# Redesigning a nanobody against thioredoxin

The target is thioredoxin, a small protein that reduces disulfide bonds in other proteins.

Target sequence: MSTQNLTAADFESTITGEGITLVDFWASWCGPCRMFAPVYEAASEKHPDIVFGKIDTEAEQQLSAAAGITSIPTLMAFRDGILVFSQPGALPAAALEQVITAVRGLDMDDVRAKVATAQPADA

The site spans a strand (L83 to P88), helical residues from A94 to V103 and from V111 to V115, and nearby loops. The binder is a 123-residue nanobody.

Starting design: EVQLVESGGGLVQPGGSLTLSCAASGFTVDDRSMAWYRQAPGKKRELVAGIFLFGVILYMDSVKGRFTISRDNAKNSVYLQMNSLRAEDTAVYYCATAPPDSYGVGESNIDLWGQGTLVTVSS

A model of the two together, with the target as the first chain:
């Protein structure tokens, strides 16, 4: 098993590191989440350089709300501490691989430039 | 005004092709995540393809390999090239966008929908 359970205690430190971190927001009662779990697990074995995190939204209700989670499953991808992808819904294996390939291919100088120009004032 | 206008729908035979266009005004298509959704009669509206803020592209399995989403910054437009069309692709197709600070194109992220363009695949 290459996935790891995250909580409020270790979420921020996990996503702010260099490299790629994926996060699967899930719950045990969620049928599509159960269908996605083996897809996510298989991908974690295929990509040992990527952190595959999981957040149980039942156990981490405040964290999930702060992350803007309104439906599950939701997959987020962080690269070098920047949220670069977030999509609700269970992804098939091929779609998950599309996301991983795209995140690996990002020009992070362009991403950082876009983030800098999009910096909001307050709300 | 922020606006999306779809065009290019119509009647086509199975195996045929269509190109859907989505012209944006009031914002730059490169500054937001954009998506195509579709709704078949009696069905829930479903994601078809997305082109995300940082250039991640995602296709649902039902259309991968047949449909291509693209963005043309000079025309401020997003396209959906649909090839090898099947009867089950019959639907109203919607262009959609999320606000600039959203990294997802899930239905709850979407703040602007076009009016839709009907695609009918029928012999």
């Amino acid at each position: 098993m290459s996935t790891q359970n995250l909580t409020a205690a270790d979420f921020e430190s996990t996503i702010t590191g260099e490299g790629i971190t994926l996060v699967d927001f899930w719950a045990s009662w969620c049928g599509p989440c159960r269908m996605f779990a083996p897809v996510y697990e298989a991908a974690s074995e295929k990509h040992p350089d990527i952190v595959f995190g999981k957040i149980d939204t039942e156990a981490e209700q405040q964290l999930s709300a702060a992350a803007g989670i309104t439906s599950i499953p939701t997959l987020m991808a962080f690269r070098d501490g920047i949220l670069v992808f977030s999509q609700p819904g269970a992804l098939p294996a091929a779609a998950l691989e599309q996301v991983i390939t795209a995140v690996r291919g990002l020009d992070m100088d362009d991403v950082r430039a876009k983030v800098a120009t999009a910096q909001p004032a307050d709300a | 005004e922020v606006q999306l206008v779809e065009s290019g729908g119509g009647l086509v035979q199975p195996g045929g092709s269509l190109t859907l266009s989505c012209a944006a005004s009031g914002f730059t298509v490169d500054d937001r995540s954009m998506a195509w959704y579709r709704q078949a009669p009696g069905k829930k509206r479903e994601l078809v393809a997305g082109i995300f803020l940082f250039g991640v592209i995602l296709y649902m399995d039902s259309v991968k390999g047949r449909f291509t989403i693209s963005r043309d910054n000079a025309k401020n437009s997003v396209y959906l090239q649909m090839n090898s069309l099947r009867a089950e692709d019959t639907a109203v197709y919607y262009c959609a966008t999320a606000p600039p600070d959203s990294y997802g194109v899930g239905e709850s992220n979407i703040d602007l929908w076009g009016q839709g363009t009907l695609v009918t695949v029928s012999s």

Both chains are numbered sequentially, without an antibody numbering scheme. All structures and effects on binding described here are computed predictions, not measurements.

## Round 1: F52K

F52K, in the binder's CDR2, is predicted to weaken binding. A flexible, charged side chain replaces an aromatic ring, but neither version is reliably placed on the target, so contacts cannot explain the loss.

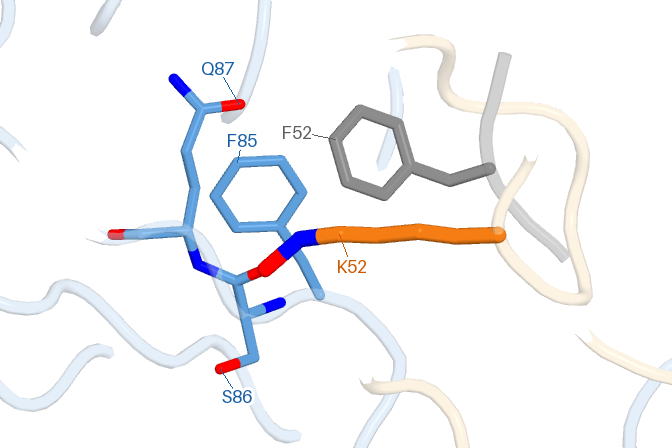
F52K beside target F85, S86 and Q87, with the old side chain gray, the new one orange and target residues blue. Throughout, dashed lines are the polar contacts of just the one model drawn; some don't hold up in repeat predictions, and the text doesn't count them.

## Round 2: F54V and V105N

Pairing F54V in CDR2 with V105N in CDR3 lowers predicted affinity. Both remove hydrophobic surface, but the binding orientation is uncertain and their effects cannot be separated.

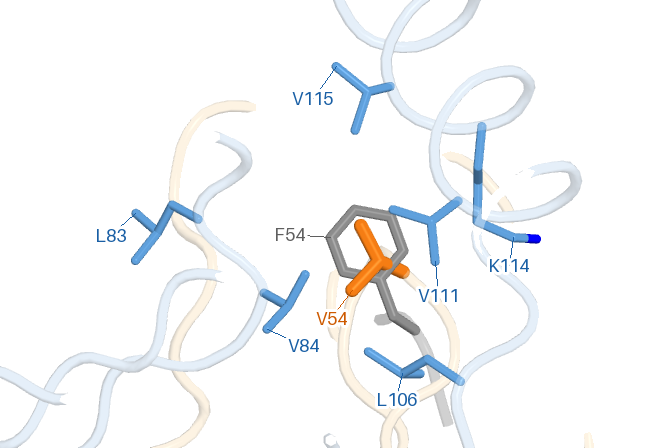
F54V with target V84, V111, K114 and V115.

## Round 3: D31S

D31S leaves predicted binding about the same. Removing this CDR1 charge does not settle how the nanobody docks, and the change is dropped.

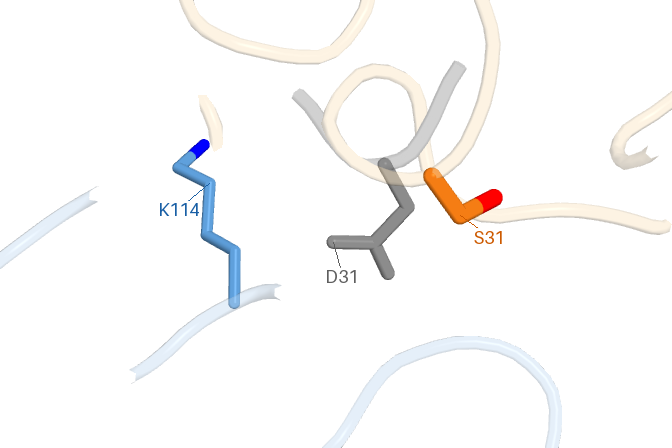
D31S with target K114.

## Round 4: G106A

G106A, in CDR3, makes little difference to modelled binding. The added methyl group seems tolerated, though placement stays uncertain, and glycine is retained.

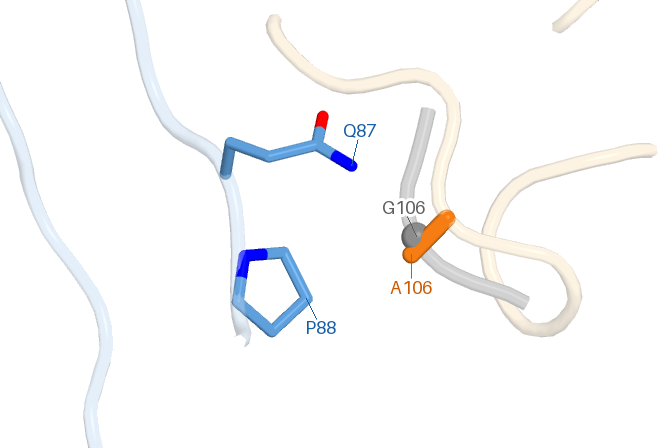
G106A with target Q87 and P88.

## Round 5: L53D and G106T

With L53D and G106T together, binding is predicted to weaken. CDR2 gains a charge and CDR3 a branched side chain, but there is no dependable interface to show which matters.

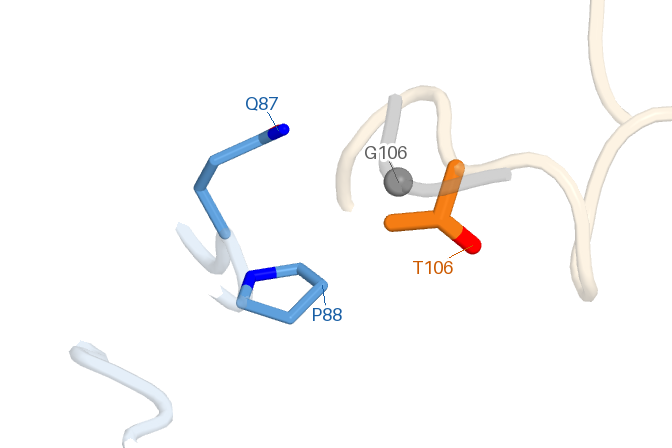
G106T with target Q87 and P88.

## Round 6: I57T and Y103F

I57T and Y103F jointly weaken predicted binding. One makes CDR2 more polar and the other removes a CDR3 hydroxyl. With docking unresolved, the cause is unclear. The starting sequence remains the best design so far.

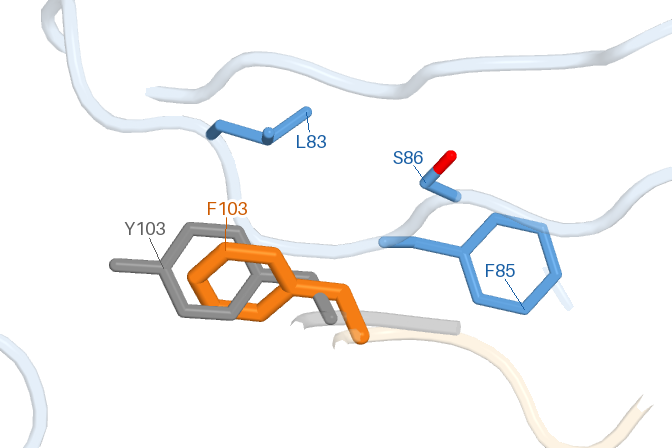
Y103F with target L83, F85 and S86.

## Round 7: V56I

V56I is predicted to strengthen binding and is kept. The nanobody now adopts a well-defined position, with I56 in CDR2 resting against target F85, A102 and L106. Isoleucine's extra carbon plausibly fills this hydrophobic patch between strand and helix better than valine can.

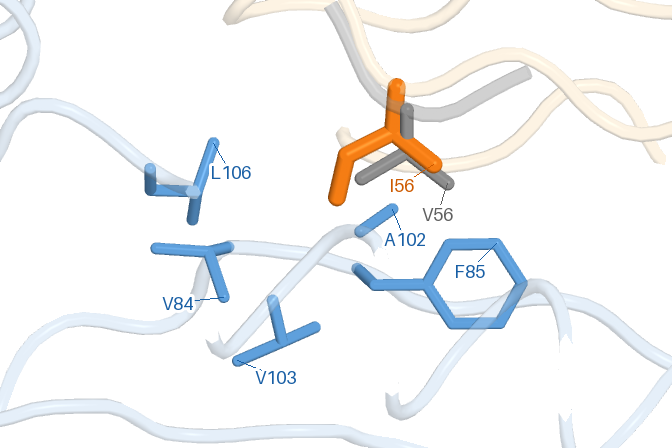
V56I with target F85, A102, V103 and L106.

## Round 8: Y59N

Predicted binding holds steady with Y59N, which is not adopted. Both residues at this CDR2 position make a backbone hydrogen bond to target Q98, suggesting that the interaction does not need the aromatic ring.

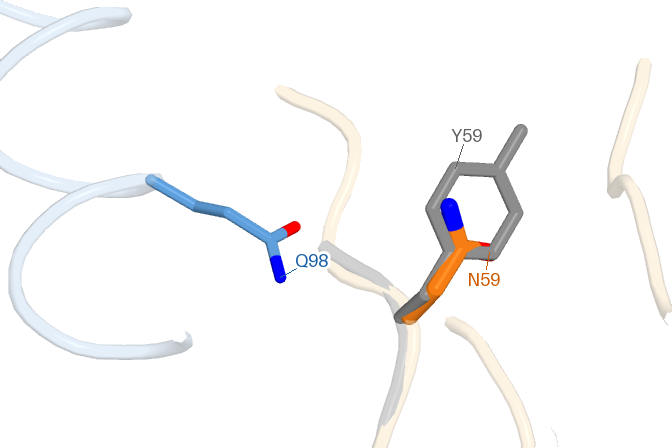
Y59N with target Q98.

## Round 9: L58Y and G106L

Combining L58Y with G106L is predicted to weaken binding greatly. Beforehand, binder L58 lies against target A95 and Q98, while G106 grazes target Q87 and P88. Afterwards, the nanobody has no reliable placement. Either larger side chain could crowd the interface, and this pair does not reveal which.

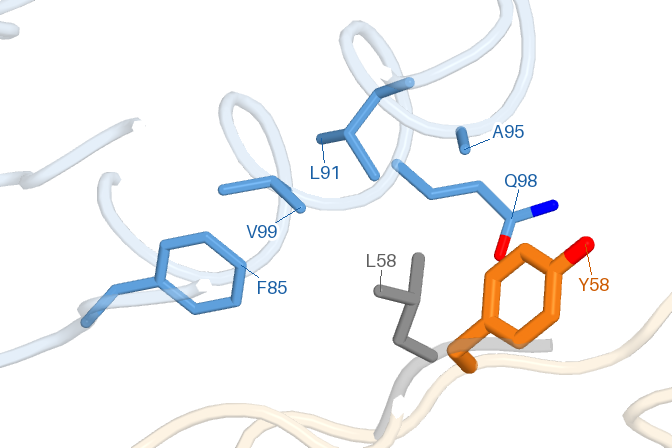
L58Y with target F85, L91, A95, Q98 and V99.

## Round 10: S33P and S108E

S33P and S108E bring a large gain in predicted binding, and both join the best design so far. In CDR3, S108 only brushes target T70, whereas the longer E108 rests against target S71. Position 33 in CDR1 has no consistent target contact before or after. Elsewhere, binder D30 loses its salt bridge to target K114.

Proline may steady CDR1, or glutamate's reach may improve the fit, but neither change can be credited alone.

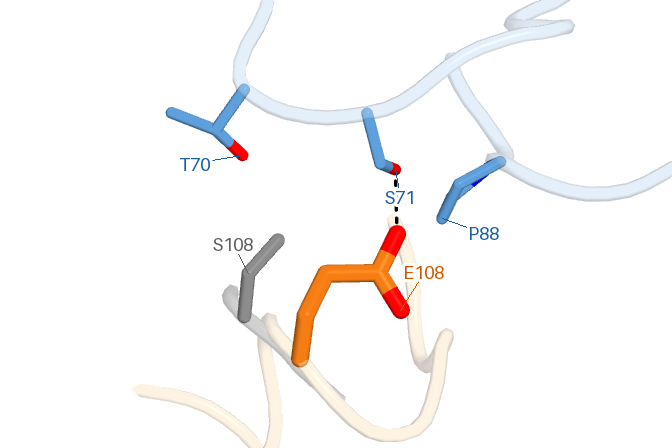
S108E with target T70, S71 and P88.

## Round 11: D101G

Binding is predicted to strengthen with D101G, so it is carried forward. Neither residue at this CDR3 position touches the target consistently, leaving contacts unable to explain the gain. Removing a charge or freeing the loop's backbone might help indirectly.

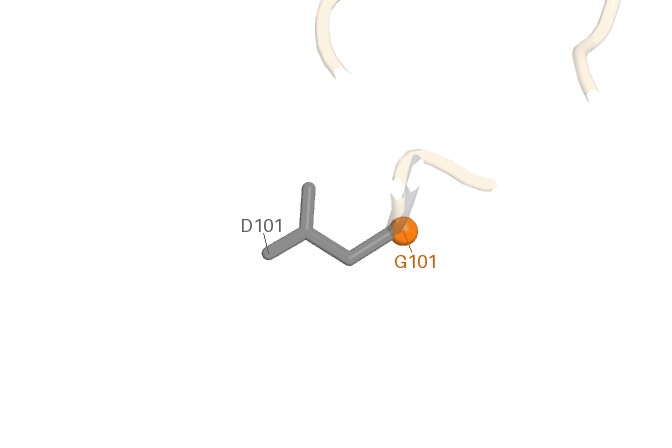
D101G, with no target residue close enough to be drawn.

## Round 12: I57P

I57P sharply weakens predicted binding and is discarded. Binder I57 only skims target Q98, and proline lightly touches Q98 and A102. Other contacts shift: binder L58 loses its packing against target Q98, as does binder Y103 against target V84.

New hydrogen bonds, from binder E108 to target S71 and a backbone one from binder D30 to target K114, apparently do not compensate. Proline restricts the backbone and lacks an amide hydrogen, so it may distort CDR2 between I56 and L58.

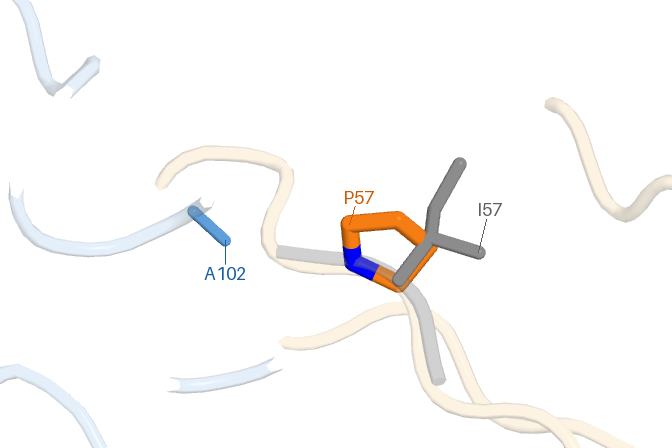
I57P with target A102.

## Round 13: L58G

Predicted affinity falls steeply with L58G. The side chain that meets target A95 and Q98 is gone, and the binding orientation becomes uncertain. Leucine, which is retained, probably helps seat CDR2 on the helix. The earlier L58Y result also fits a preference for leucine's size, although G106L confounds it.

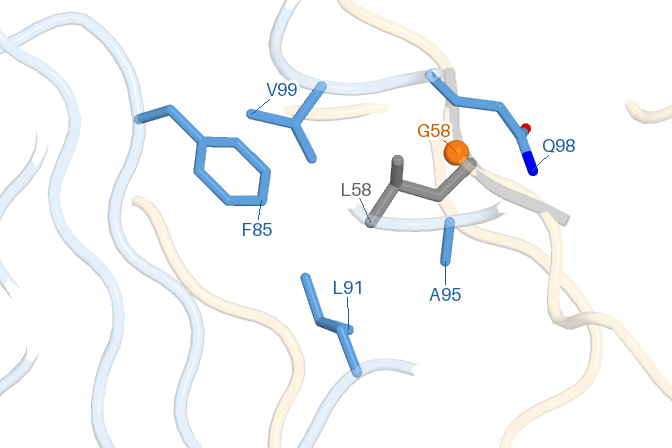
L58G laid onto the earlier design's pose, with target F85, L91, A95, Q98 and V99.

## Round 14: Y103I

Y103I is predicted to weaken binding, so tyrosine stays. This CDR3 tyrosine lies along target L83, V84 and S86. Isoleucine keeps L83 and S86 but trades V84 for F85. A broad ring may cover the strand better than a compact, branched side chain.

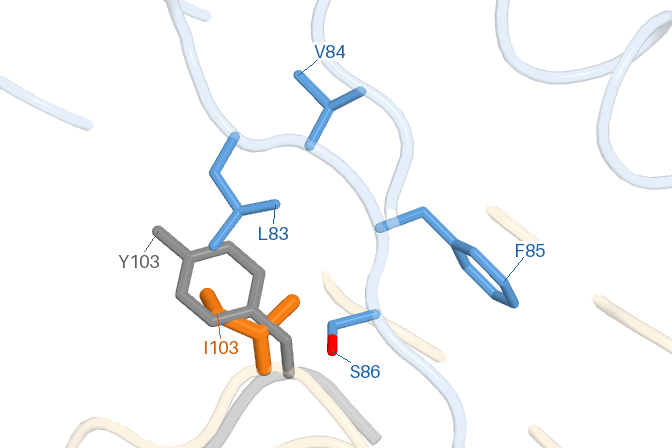
Y103I with target L83, V84, F85 and S86.

## Round 15: F52L

F52L causes a large loss of predicted binding and is set aside. Phenylalanine meets target F85 and Q87, while leucine reaches only F85. Binder I56 also loses its contact with F85, although binder E108 gains a hydrogen bond to target S71. The ring seems to span the strand and support neighbouring packing, which fits the loss with lysine too.

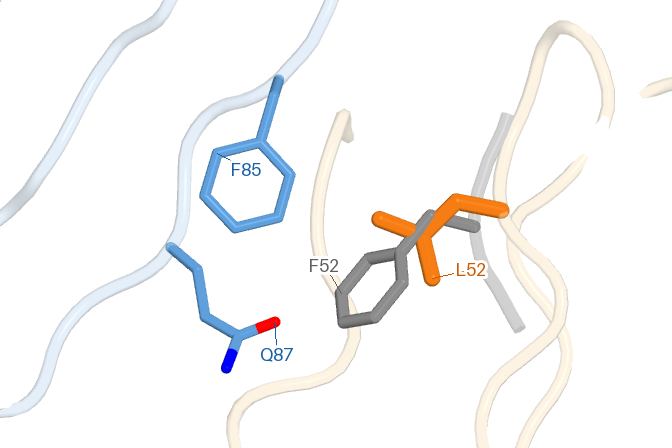
F52L with target F85 and Q87.

## The resulting design

The best design overall carries S33P, V56I, D101G and S108E, and is predicted to bind far more strongly than the start.

Final sequence: EVQLVESGGGLVQPGGSLTLSCAASGFTVDDRPMAWYRQAPGKKRELVAGIFLFGIILYMDSVKGRFTISRDNAKNSVYLQMNSLRAEDTAVYYCATAPPGSYGVGEENIDLWGQGTLVTVSS

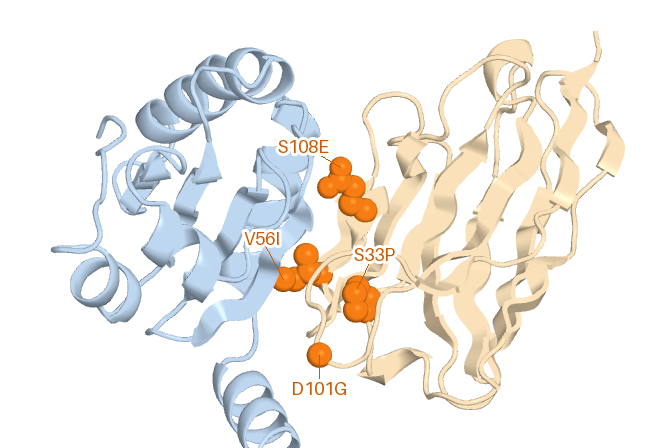
The whole final complex, with the target pale blue, the binder pale orange and side chains that differ from the start as orange spheres.

## What this target wants from a binder

The predictions favor a hydrophobic CDR2 bridging the target's strand and helices. That means an aromatic ring at binder position 52 against target F85 and Q87, isoleucine at 56 against F85, A102 and L106, and leucine at 58 against A95 and Q98. Binder F54 extends this surface to target V84, V111, K114 and V115, though it is never changed alone.

In CDR3, they favor tyrosine over isoleucine at 103. Next to it, binder G104 hydrogen-bonds backbone to backbone with target S86, and binder V105 makes a backbone hydrogen bond to target Q87. The binder's framework adds D61 against target P92 and K64 against target Q98, while position 59 keeps its backbone hydrogen bond to Q98 as either tyrosine or asparagine.

Glycine at binder position 101 and the combination of P33 with E108 are also favored, for less certain reasons. The predictions argue against lysine or leucine at 52, proline at 57, glycine at 58, and enlarging 58 and 106 together. They also disfavor changes that gain hydrogen bonds at the edge of the site while giving up packing at its centre.